Biochemist: What are we starting from? I have a nanobody and its target, a bacterial NIF system FeS cluster assembly NifU C-terminal domain-containing protein.

Target: MAIARRVEEALSDVRRALVADGYELAVQDLPGGTLRIQIEAGPQACAECLVPKEVMLEILRASLDGLFHVGTLELLYPGDVSQMNGGDHA

Starting nanobody: QVQLQESGGGLVQPGGSLRLSCAASGTTFSLKNMGWYRQAPGKERELVASILGKSNTVYAESVEGRFTISRDNVKNTLYLQMNSLKPEDTAMYYCRDFYSGSWGQGTQVTVSS

The two are predicted to dock like this:
Amino acid sequence: MAIARRVEEALSDVRRALVADGYELAVQDLPGGTLRIQIEAGPQACAECLVPKEVMLEILRASLDGLFHVGTLELLYPGDVSQMNGGDHA
Amino acid sequence: QVQLQESGGGLVQPGGSLRLSCAASGTTFSLKNMGWYRQAPGKERELVASILGKSNTVYAESVEGRFTISRDNVKNTLYLQMNSLKPEDTAMYYCRDFYSGSWGQGTQVTVSS
């Protein structure tokens, strides 16, 4: 519970940047110590504004430094969302 | 083909300030998605500040409140204002254009008493 609040605070700048360019950022704390970060394009998303995925991972790791001792940070970009819909995206 | 050249590094006392510049040139590029990295001896290169999209900035926790990234789109130049410098900020500093993946040559910042 405390880690989720601190994660949201650490990601506030990244979220603000993404929202300004028409994207949404969602955070899920999954079993097994995986933190899933999902970025979705809204109706007016600026595709050329979104950095390559590896760069976004670097940004997220820098923002979460000191908070992230779990084994995996999982980043999903808009093109990745179809993988989740195999289990019906609720 | 983006070319990046950093400048403004130097030797400074703890508590001092420096302003780094990264001049960008070459083919079409966007200053929308660029960042500053640093690499201290014996350590991996780390991202310290980035500018994303239209005007939003993101900082590593270790430099938050002390460093400010900015850009001048007329001059095609990215800046890093570094205040309240500490010995652990000693590193080679690089700018990077996130879309092209291009790196600059680096500029040395040394903070020592």
């Amino acid at each position: 519970m405390a880690i989720a609040r601190r994660v949201e605070e650490a990601l506030s700048d990244v979220r603000r940047a993404l929202v300004a360019d028409g994207y949404e950022l969602a955070v899920q704390d999954l079993p097994g110590g995986t933190l899933r970060i999902q970025i979705e394009a809204g109706p007016q998303a600026c595709a050329e504004c979104l950095v390559p995925k590896e760069v976004m991972l670097e940004i997220l790791r820098a923002s979460l430094d000191g908070l992230f001792h779990v084994g995996t940070l999982e980043l999903l970009y808009p093109g990745d969302v179809s993988q989740m819909n195999g289990g019906d995206h609720a | 083909q983006v070319q990046l050249q950093e400048s403004g590094g130097g030797l400074v006392q703890p508590g001092g300030s420096l302003r780094l510049s990264c001049a960008a040139s070459g083919t079409t590029f966007s200053l929308k998605n660029m960042g500053w990295y640093r690499q201290a001896p014996g350590k991996e290169r780390e991202l310290v500040a980035s500018i994303l999209g239209k005007s939003n900035t993101v900082y590593a926790e270790s430099v938050e409140g002390r460093f400010t990234i900015s850009r001048d789109n007329v001059k095609n130049t990215l800046y890093l204002q570094m205040n309240s410098l500490k010995p652990e900020d000693t590193a080679m500093y690089y700018c990077r254009d996130f879309y092209s993946g291009s790196w600059g040559q680096g500029t040395q910042v040394t903070v020592s008493s």

Structural biologist: Every structure and effect here is computed, and none has been confirmed by experiment. Numbering is sequential along each chain and follows no antibody scheme.

The binder's CDR2 lies against target helix residues D13, V14, R16, A17 and I59, while CDR1 and CDR3 meet the target around C49 and V51. Framework residues Y37 and L47 touch target E58, and binder R96 forms salt bridges with target E54 and E58. This design is the reference until a step improves on it.

Biochemist: What does N33D+S50G do?

Structural biologist: N33 in CDR1 hydrogen-bonds to the backbone of target C49 and touches V51; S50 in CDR2 grazes target I59. The pair is predicted to be neutral, so the reference stays. D33 keeps the V51 contact but loses the bond, perhaps because aspartate's side chain cannot donate one. G50 makes no steady contact.

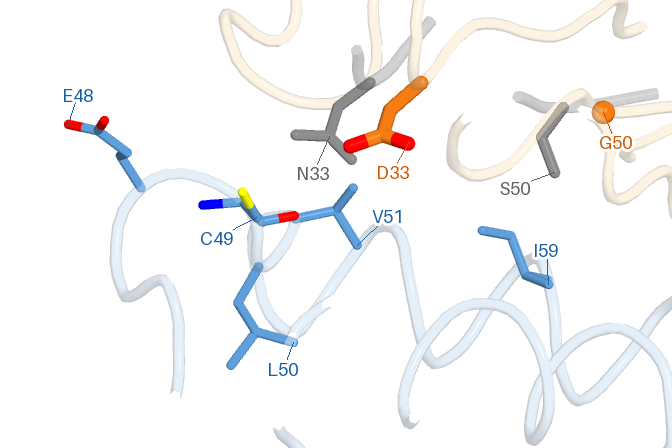
N33D+S50G near target C49, V51 and I59, with old side chains gray, new ones orange and target residues blue. Each close-up shows one of several predicted models, with close polar atoms joined by dashes; some don't hold up in repeat predictions, and the text doesn't count them.

Biochemist: And Y59R+Y99Q?

Structural biologist: Y59 in CDR2 brushes target S63. Y99 in CDR3 rests on target C49, L50 and V51, bonding to the C49 backbone. This variant is expected to be a much stronger binder and becomes the reference. Q99 hydrogen-bonds to the backbone of target E48 and L50, while binder K32 and E61 gain contacts with target C49 and A62, respectively. R59 remains peripheral, so an amide suited to exposed backbone is the likelier explanation, though neither substitution is isolated.

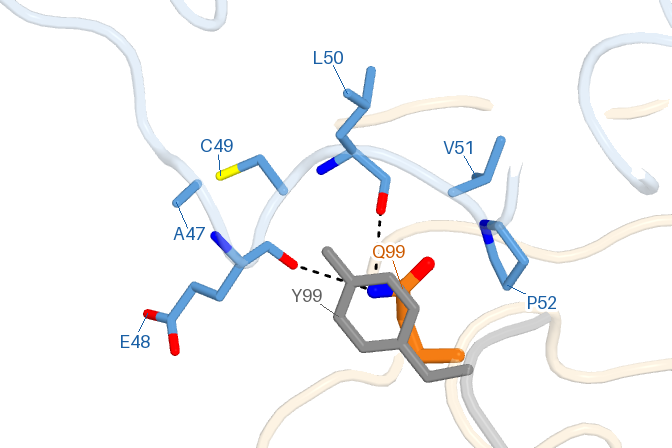
Y99Q beside target E48, C49, L50 and V51.

Biochemist: What about N33W+F98L?

Structural biologist: N33 holds target C49 and V51, and F98 in CDR3 covers target V51 and V55. The step is predicted to be deleterious. W33 reaches a hydrophobic patch of target A17, L18, V51, M56 and I59, and L98 meets target V55 and I59. But the binder shifts, losing packing by its K32 and Y37, which may offset the gain.

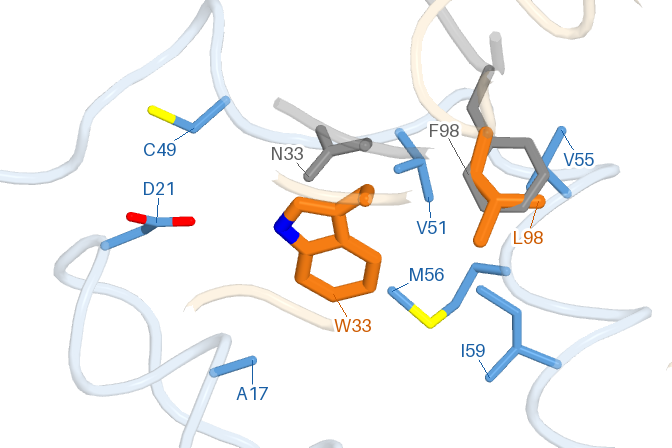
N33W+F98L among target A17, V51, V55, M56 and I59.

Biochemist: Suppose it is N33W+G53S+F98L?

Structural biologist: N33 and F98 start as before, and G53 in CDR2 has no steady partner. A weaker binder is expected here too. W33 covers the same patch and hydrogen-bonds to target D21, S53 skims target A17, and L98 touches target V55. Binder K32, N56 and V58 each lose a contact, so the surroundings may accommodate these substitutions poorly.

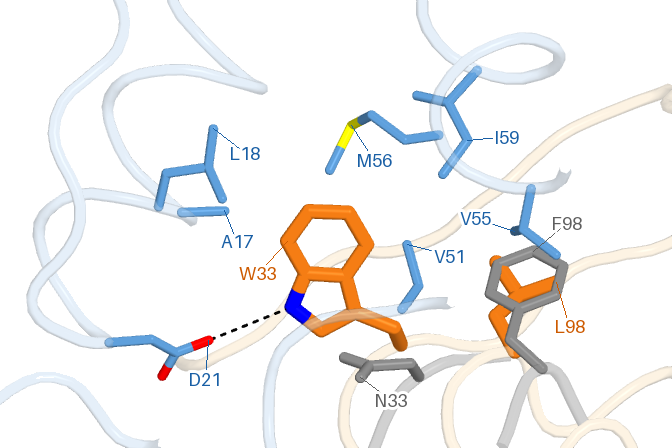
N33W+F98L with target A17, L18, D21, V51 and V55.

Biochemist: How does K54S+V58I+Q99R fare?

Structural biologist: In CDR2, K54 has no steady contact and V58 sits against target D13, V14 and I59. Q99 bonds to the target backbone at E48 and L50. The combination is predicted to be strongly deleterious. S54 stays free and I58 keeps the same partners, but R99 holds only target E48, and binder N33 loses its backbone bond. Arginine may be too long for this site.

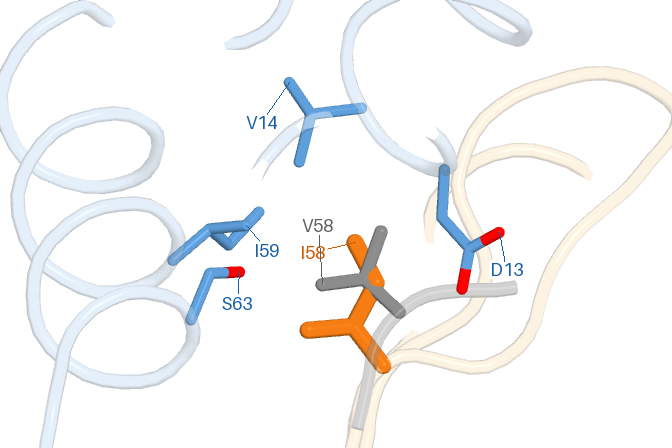
V58I beside target D13, V14, I59 and S63.

Biochemist: What happens with G53S+K54G+R59Y?

Structural biologist: G53 and K54 lack steady contacts, and R59 just reaches target S63. This is predicted to be beneficial, and all three substitutions enter the reference. S53 hydrogen-bonds to target D21, G54 stays free, and the restored Y59 skims target A62 and S63. Binder N56 gains a bond to target R16, and V58 trades target D13 and V14 for S63. Glycine may help the loop settle with serine's hydroxyl facing the carboxylate.

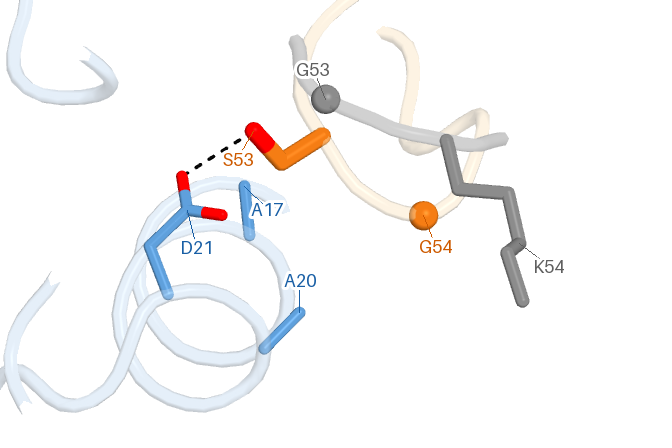
G53S+K54G near target A17, A20 and D21.

Biochemist: And T57P+Q99D?

Structural biologist: T57 in CDR2 grazes target D13, while Q99 bonds to target E48 and L50. The variant is expected to be a much weaker binder. No reliable pose emerges, so its contacts are unknown. Proline could distort the backbone, and aspartate lacks glutamine's hydrogen-bond donor.

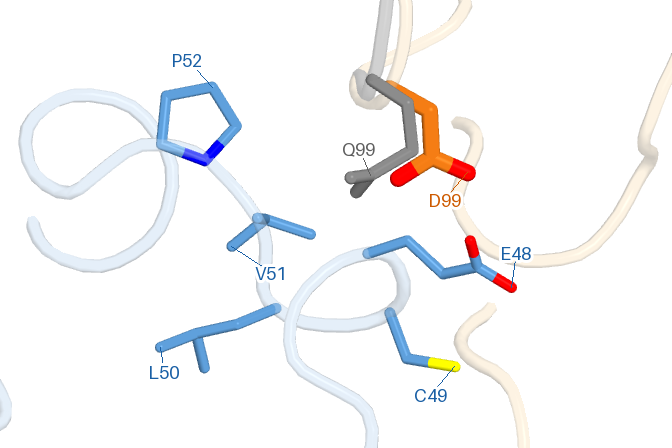
Q99D laid onto the earlier design's pose, near target E48, C49 and L50.

Biochemist: What does N33L+F98L give?

Structural biologist: N33 contacts target C49 and V51, and F98 now spans target V51, V55 and I59. The effect is predicted to be strongly deleterious. L33 only skims target C49 and V51, L98 keeps just V55, and the binder moves. Leucine at 33 seems to offer neither asparagine's hydrogen bond nor tryptophan's reach.

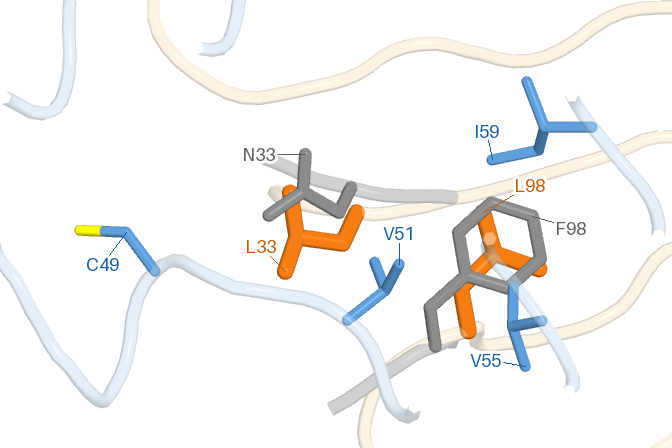
N33L+F98L with target C49, V51, V55 and I59.

Biochemist: How about N33E+S50Y?

Structural biologist: N33 has its bond to target C49, and S50 lightly touches target I59. A much weaker binder is expected. Y50 lies against target I59 and bonds to S63, but E33 loses the backbone bond and approaches target D21. Charge repulsion is a plausible cost, as is crowding by tyrosine, since binder L47 and L52 lose packing.

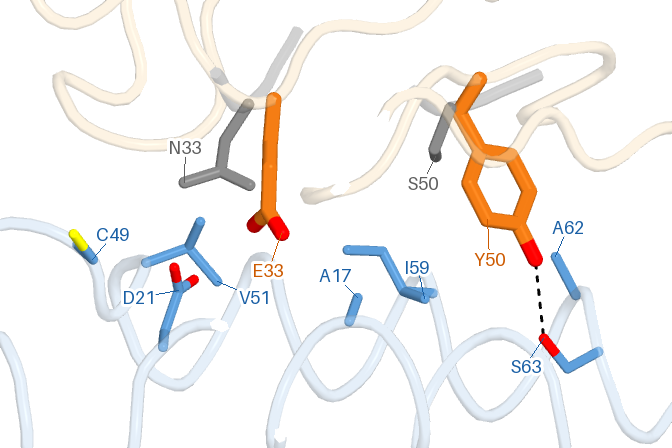
N33E+S50Y near target D21, V51, I59 and S63.

Biochemist: And T57H+V58Y?

Structural biologist: T57 brushes target D13; V58 rests on target I59 and S63. This pair is predicted to be strongly deleterious. H57 remains marginal, while Y58 leaves I59 and scarcely meets S63. Binder L47, L52 and N56 also lose contacts, suggesting that the ring fits badly in valine's place.

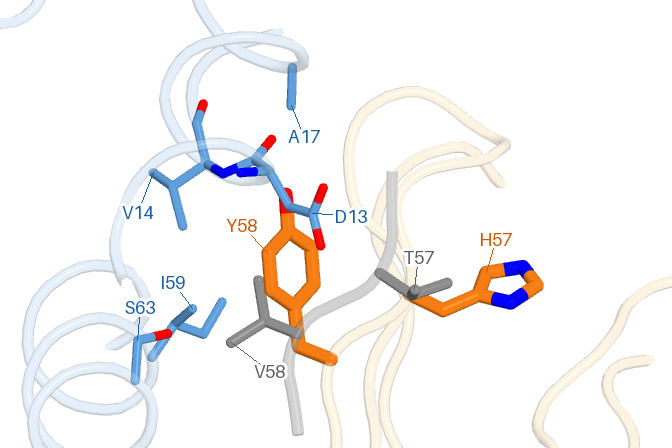
T57H+V58Y beside target D13, V14, I59 and S63.

Biochemist: What comes of L52F+Q99M?

Structural biologist: L52 in CDR2 touches target A17 and I59, and Q99 bonds to the target backbone. The result is expected to be a weaker binder. F52 adds target V51 and M99 lies on target L50 and V51, but glutamine's bonds disappear, as does the bond from binder N56 to target R16. The extra hydrophobic contact apparently does not repay those losses.

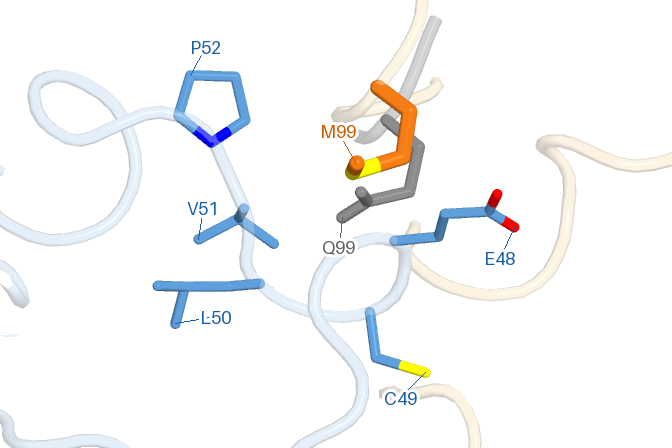
Q99M beside target E48, L50 and V51.

Biochemist: Then S53H+T57V?

Structural biologist: S53 bonds to target D21, and T57 grazes target D13. The prediction is that this step is deleterious. H53 keeps the bond and adds packing against target D21 and C49, while V57 stays marginal. The larger histidine may displace CDR2, since binder L52 lets go of target I59 and N56 loses its bond to target R16.

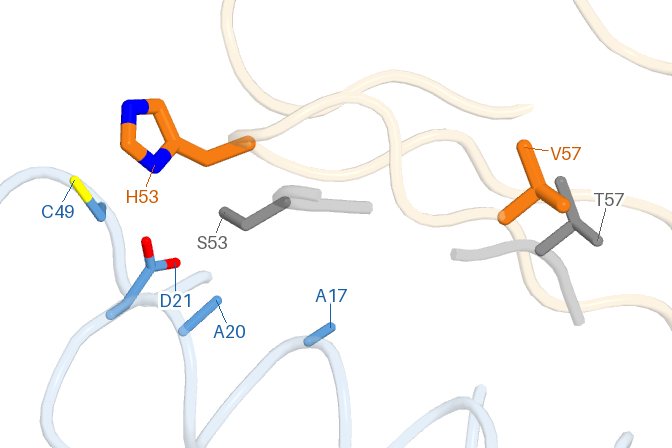
S53H+T57V with target A17, A20, D21 and C49.

Biochemist: What about L52G+V58L+R96P?

Structural biologist: L52 and V58 both lean on target I59, and R96 in CDR3 forms a salt bridge with target E58. A far weaker binder is expected, with no dependable pose. Glycine removes a packing side chain and proline removes the charge, but their separate costs cannot be told.

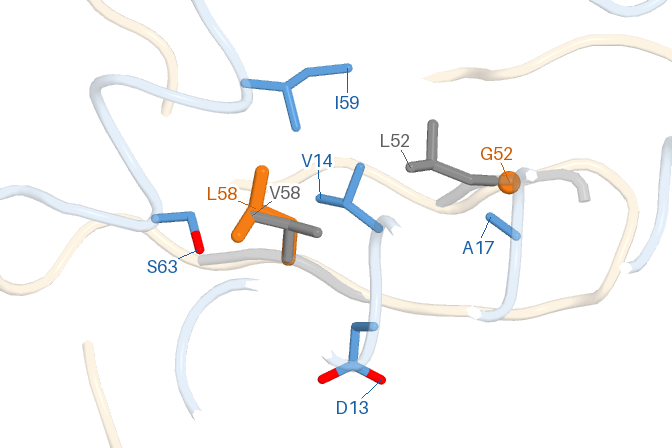
L52G+V58L laid onto the earlier design's pose, near target A17, I59 and S63.

Biochemist: And V58H+F98V?

Structural biologist: V58 touches target I59 and S63; F98 covers target V51, V55 and I59. These substitutions are predicted to be strongly deleterious, and the binder cannot be placed with confidence. A polar ring at 58 and a short side chain at 98 may both cover this largely hydrophobic surface poorly.

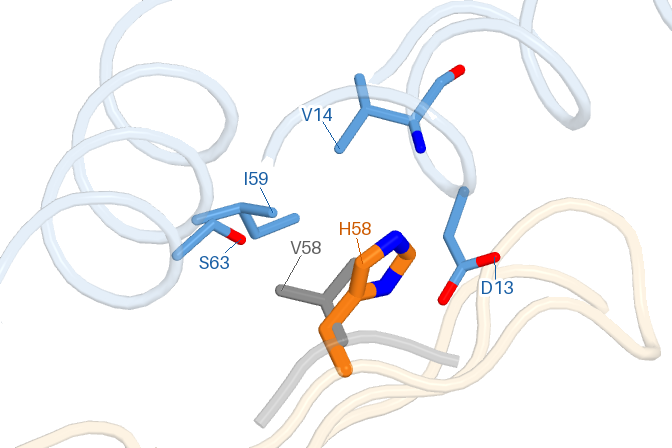
V58H with target D13, V14, I59 and S63.

Biochemist: How does S53Y+N56R compare?

Structural biologist: S53 bonds to target D21. N56 lies against target D13, R16 and A17, bonding to R16. This variant is expected to be a much weaker binder. Y53 meets target C49 and R56 meets target A17 and A20, but both hydrogen bonds vanish. These long side chains probably overshoot the polar partners.

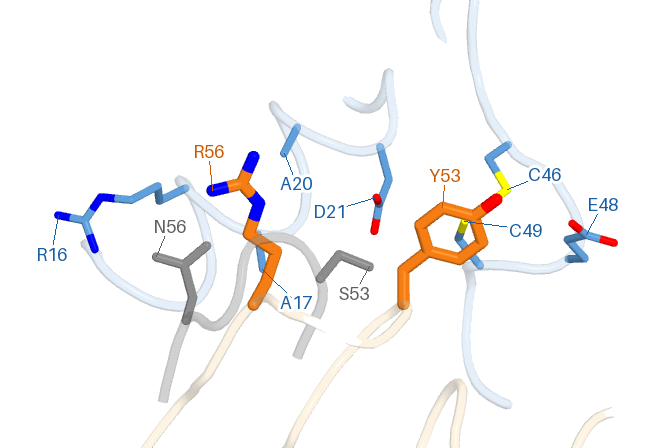
S53Y+N56R near target R16, A17, A20, D21 and C49.

Biochemist: What happens with L52I+S53K+F98G?

Structural biologist: L52 rests on target A17 and I59, S53 bonds to target D21, and F98 covers target V51, V55 and I59. The step is predicted to be strongly deleterious. The binder's placement is too uncertain to assign new contacts. Glycine may leave that hydrophobic surface bare, and lysine may be too long to stand in for serine, but no single substitution can be blamed.

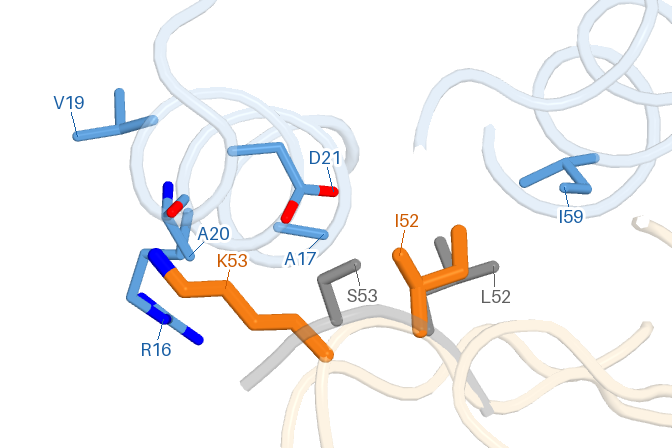
L52I+S53K laid onto the earlier design's pose, near target A17, A20, D21 and I59.

Biochemist: What does N33W+F98L do on the current reference?

Structural biologist: N33 still holds target C49 and V51, and F98 target V51, V55 and I59. Here the pair is predicted to be beneficial and joins the reference. W33 covers target A17, L18, V51, M56 and I59 and bonds to D21, while L98 keeps target V55. Binder T57 gains a backbone bond to target D13, although Q99 loses its bond to target L50. In this setting, indole seems to suit a hydrophobic patch edged by a carboxylate.

The earlier N33W+G53S+F98L variant differs only in having K54 and R59. One or both of those positions therefore matter despite scant target contact, perhaps because G54 lets CDR2 adjust.

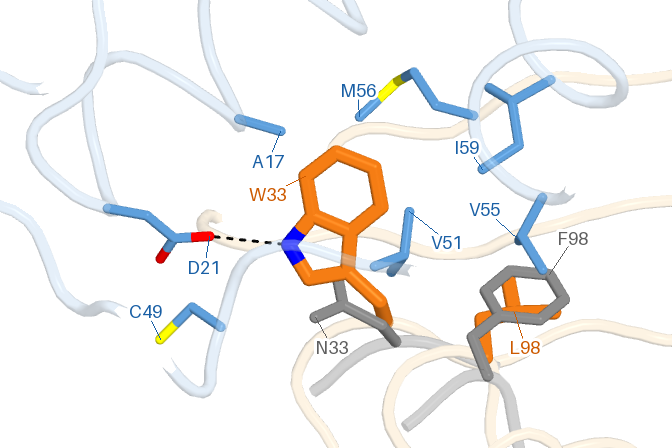
N33W+F98L among target A17, D21, V51, V55, M56 and I59.

Biochemist: Which design comes out best overall?

Structural biologist: The one carrying N33W+G53S+K54G+F98L+Y99Q. It is expected to be a much stronger binder than the start, and its interface is confidently predicted.

Final nanobody: QVQLQESGGGLVQPGGSLRLSCAASGTTFSLKWMGWYRQAPGKERELVASILSGSNTVYAESVEGRFTISRDNVKNTLYLQMNSLKPEDTAMYYCRDLQSGSWGQGTQVTVSS

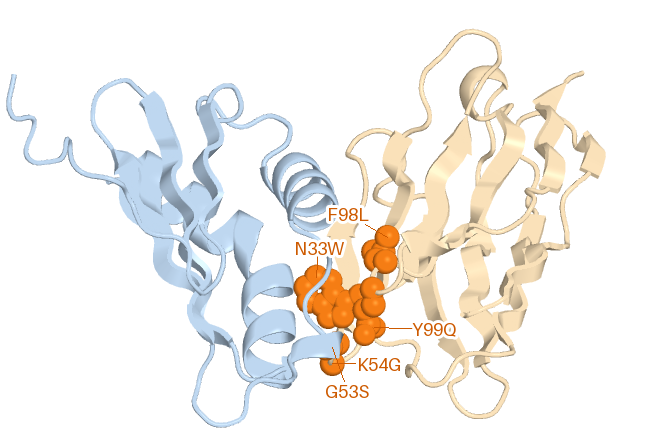
The whole final complex, with the target pale blue, the binder pale orange and side chains that differ from the start as orange spheres.

Biochemist: So what does this target want from a binder?

Structural biologist: The predictions favor hydrophobic cover over target A17, V51, V55 and I59, supplied by tryptophan at binder position 33, leucines at 52 and 98, and a compact valine at 58. The W33 and L98 pair is favored only in the setting with G54 and Y59. Around that core they favor modest polar side chains: binder S53 for target D21, N56 for target R16, and Q99 for the backbone of target E48. Binder Y37 and R96 remain paired with target E58.

They disfavor aspartate at binder position 99, glutamate near target D21, bulky replacements at 53, 56 and 58, and very small side chains at 52 or 98. Since the substitutions come in groups, each preference is an inference that depends on its neighbours.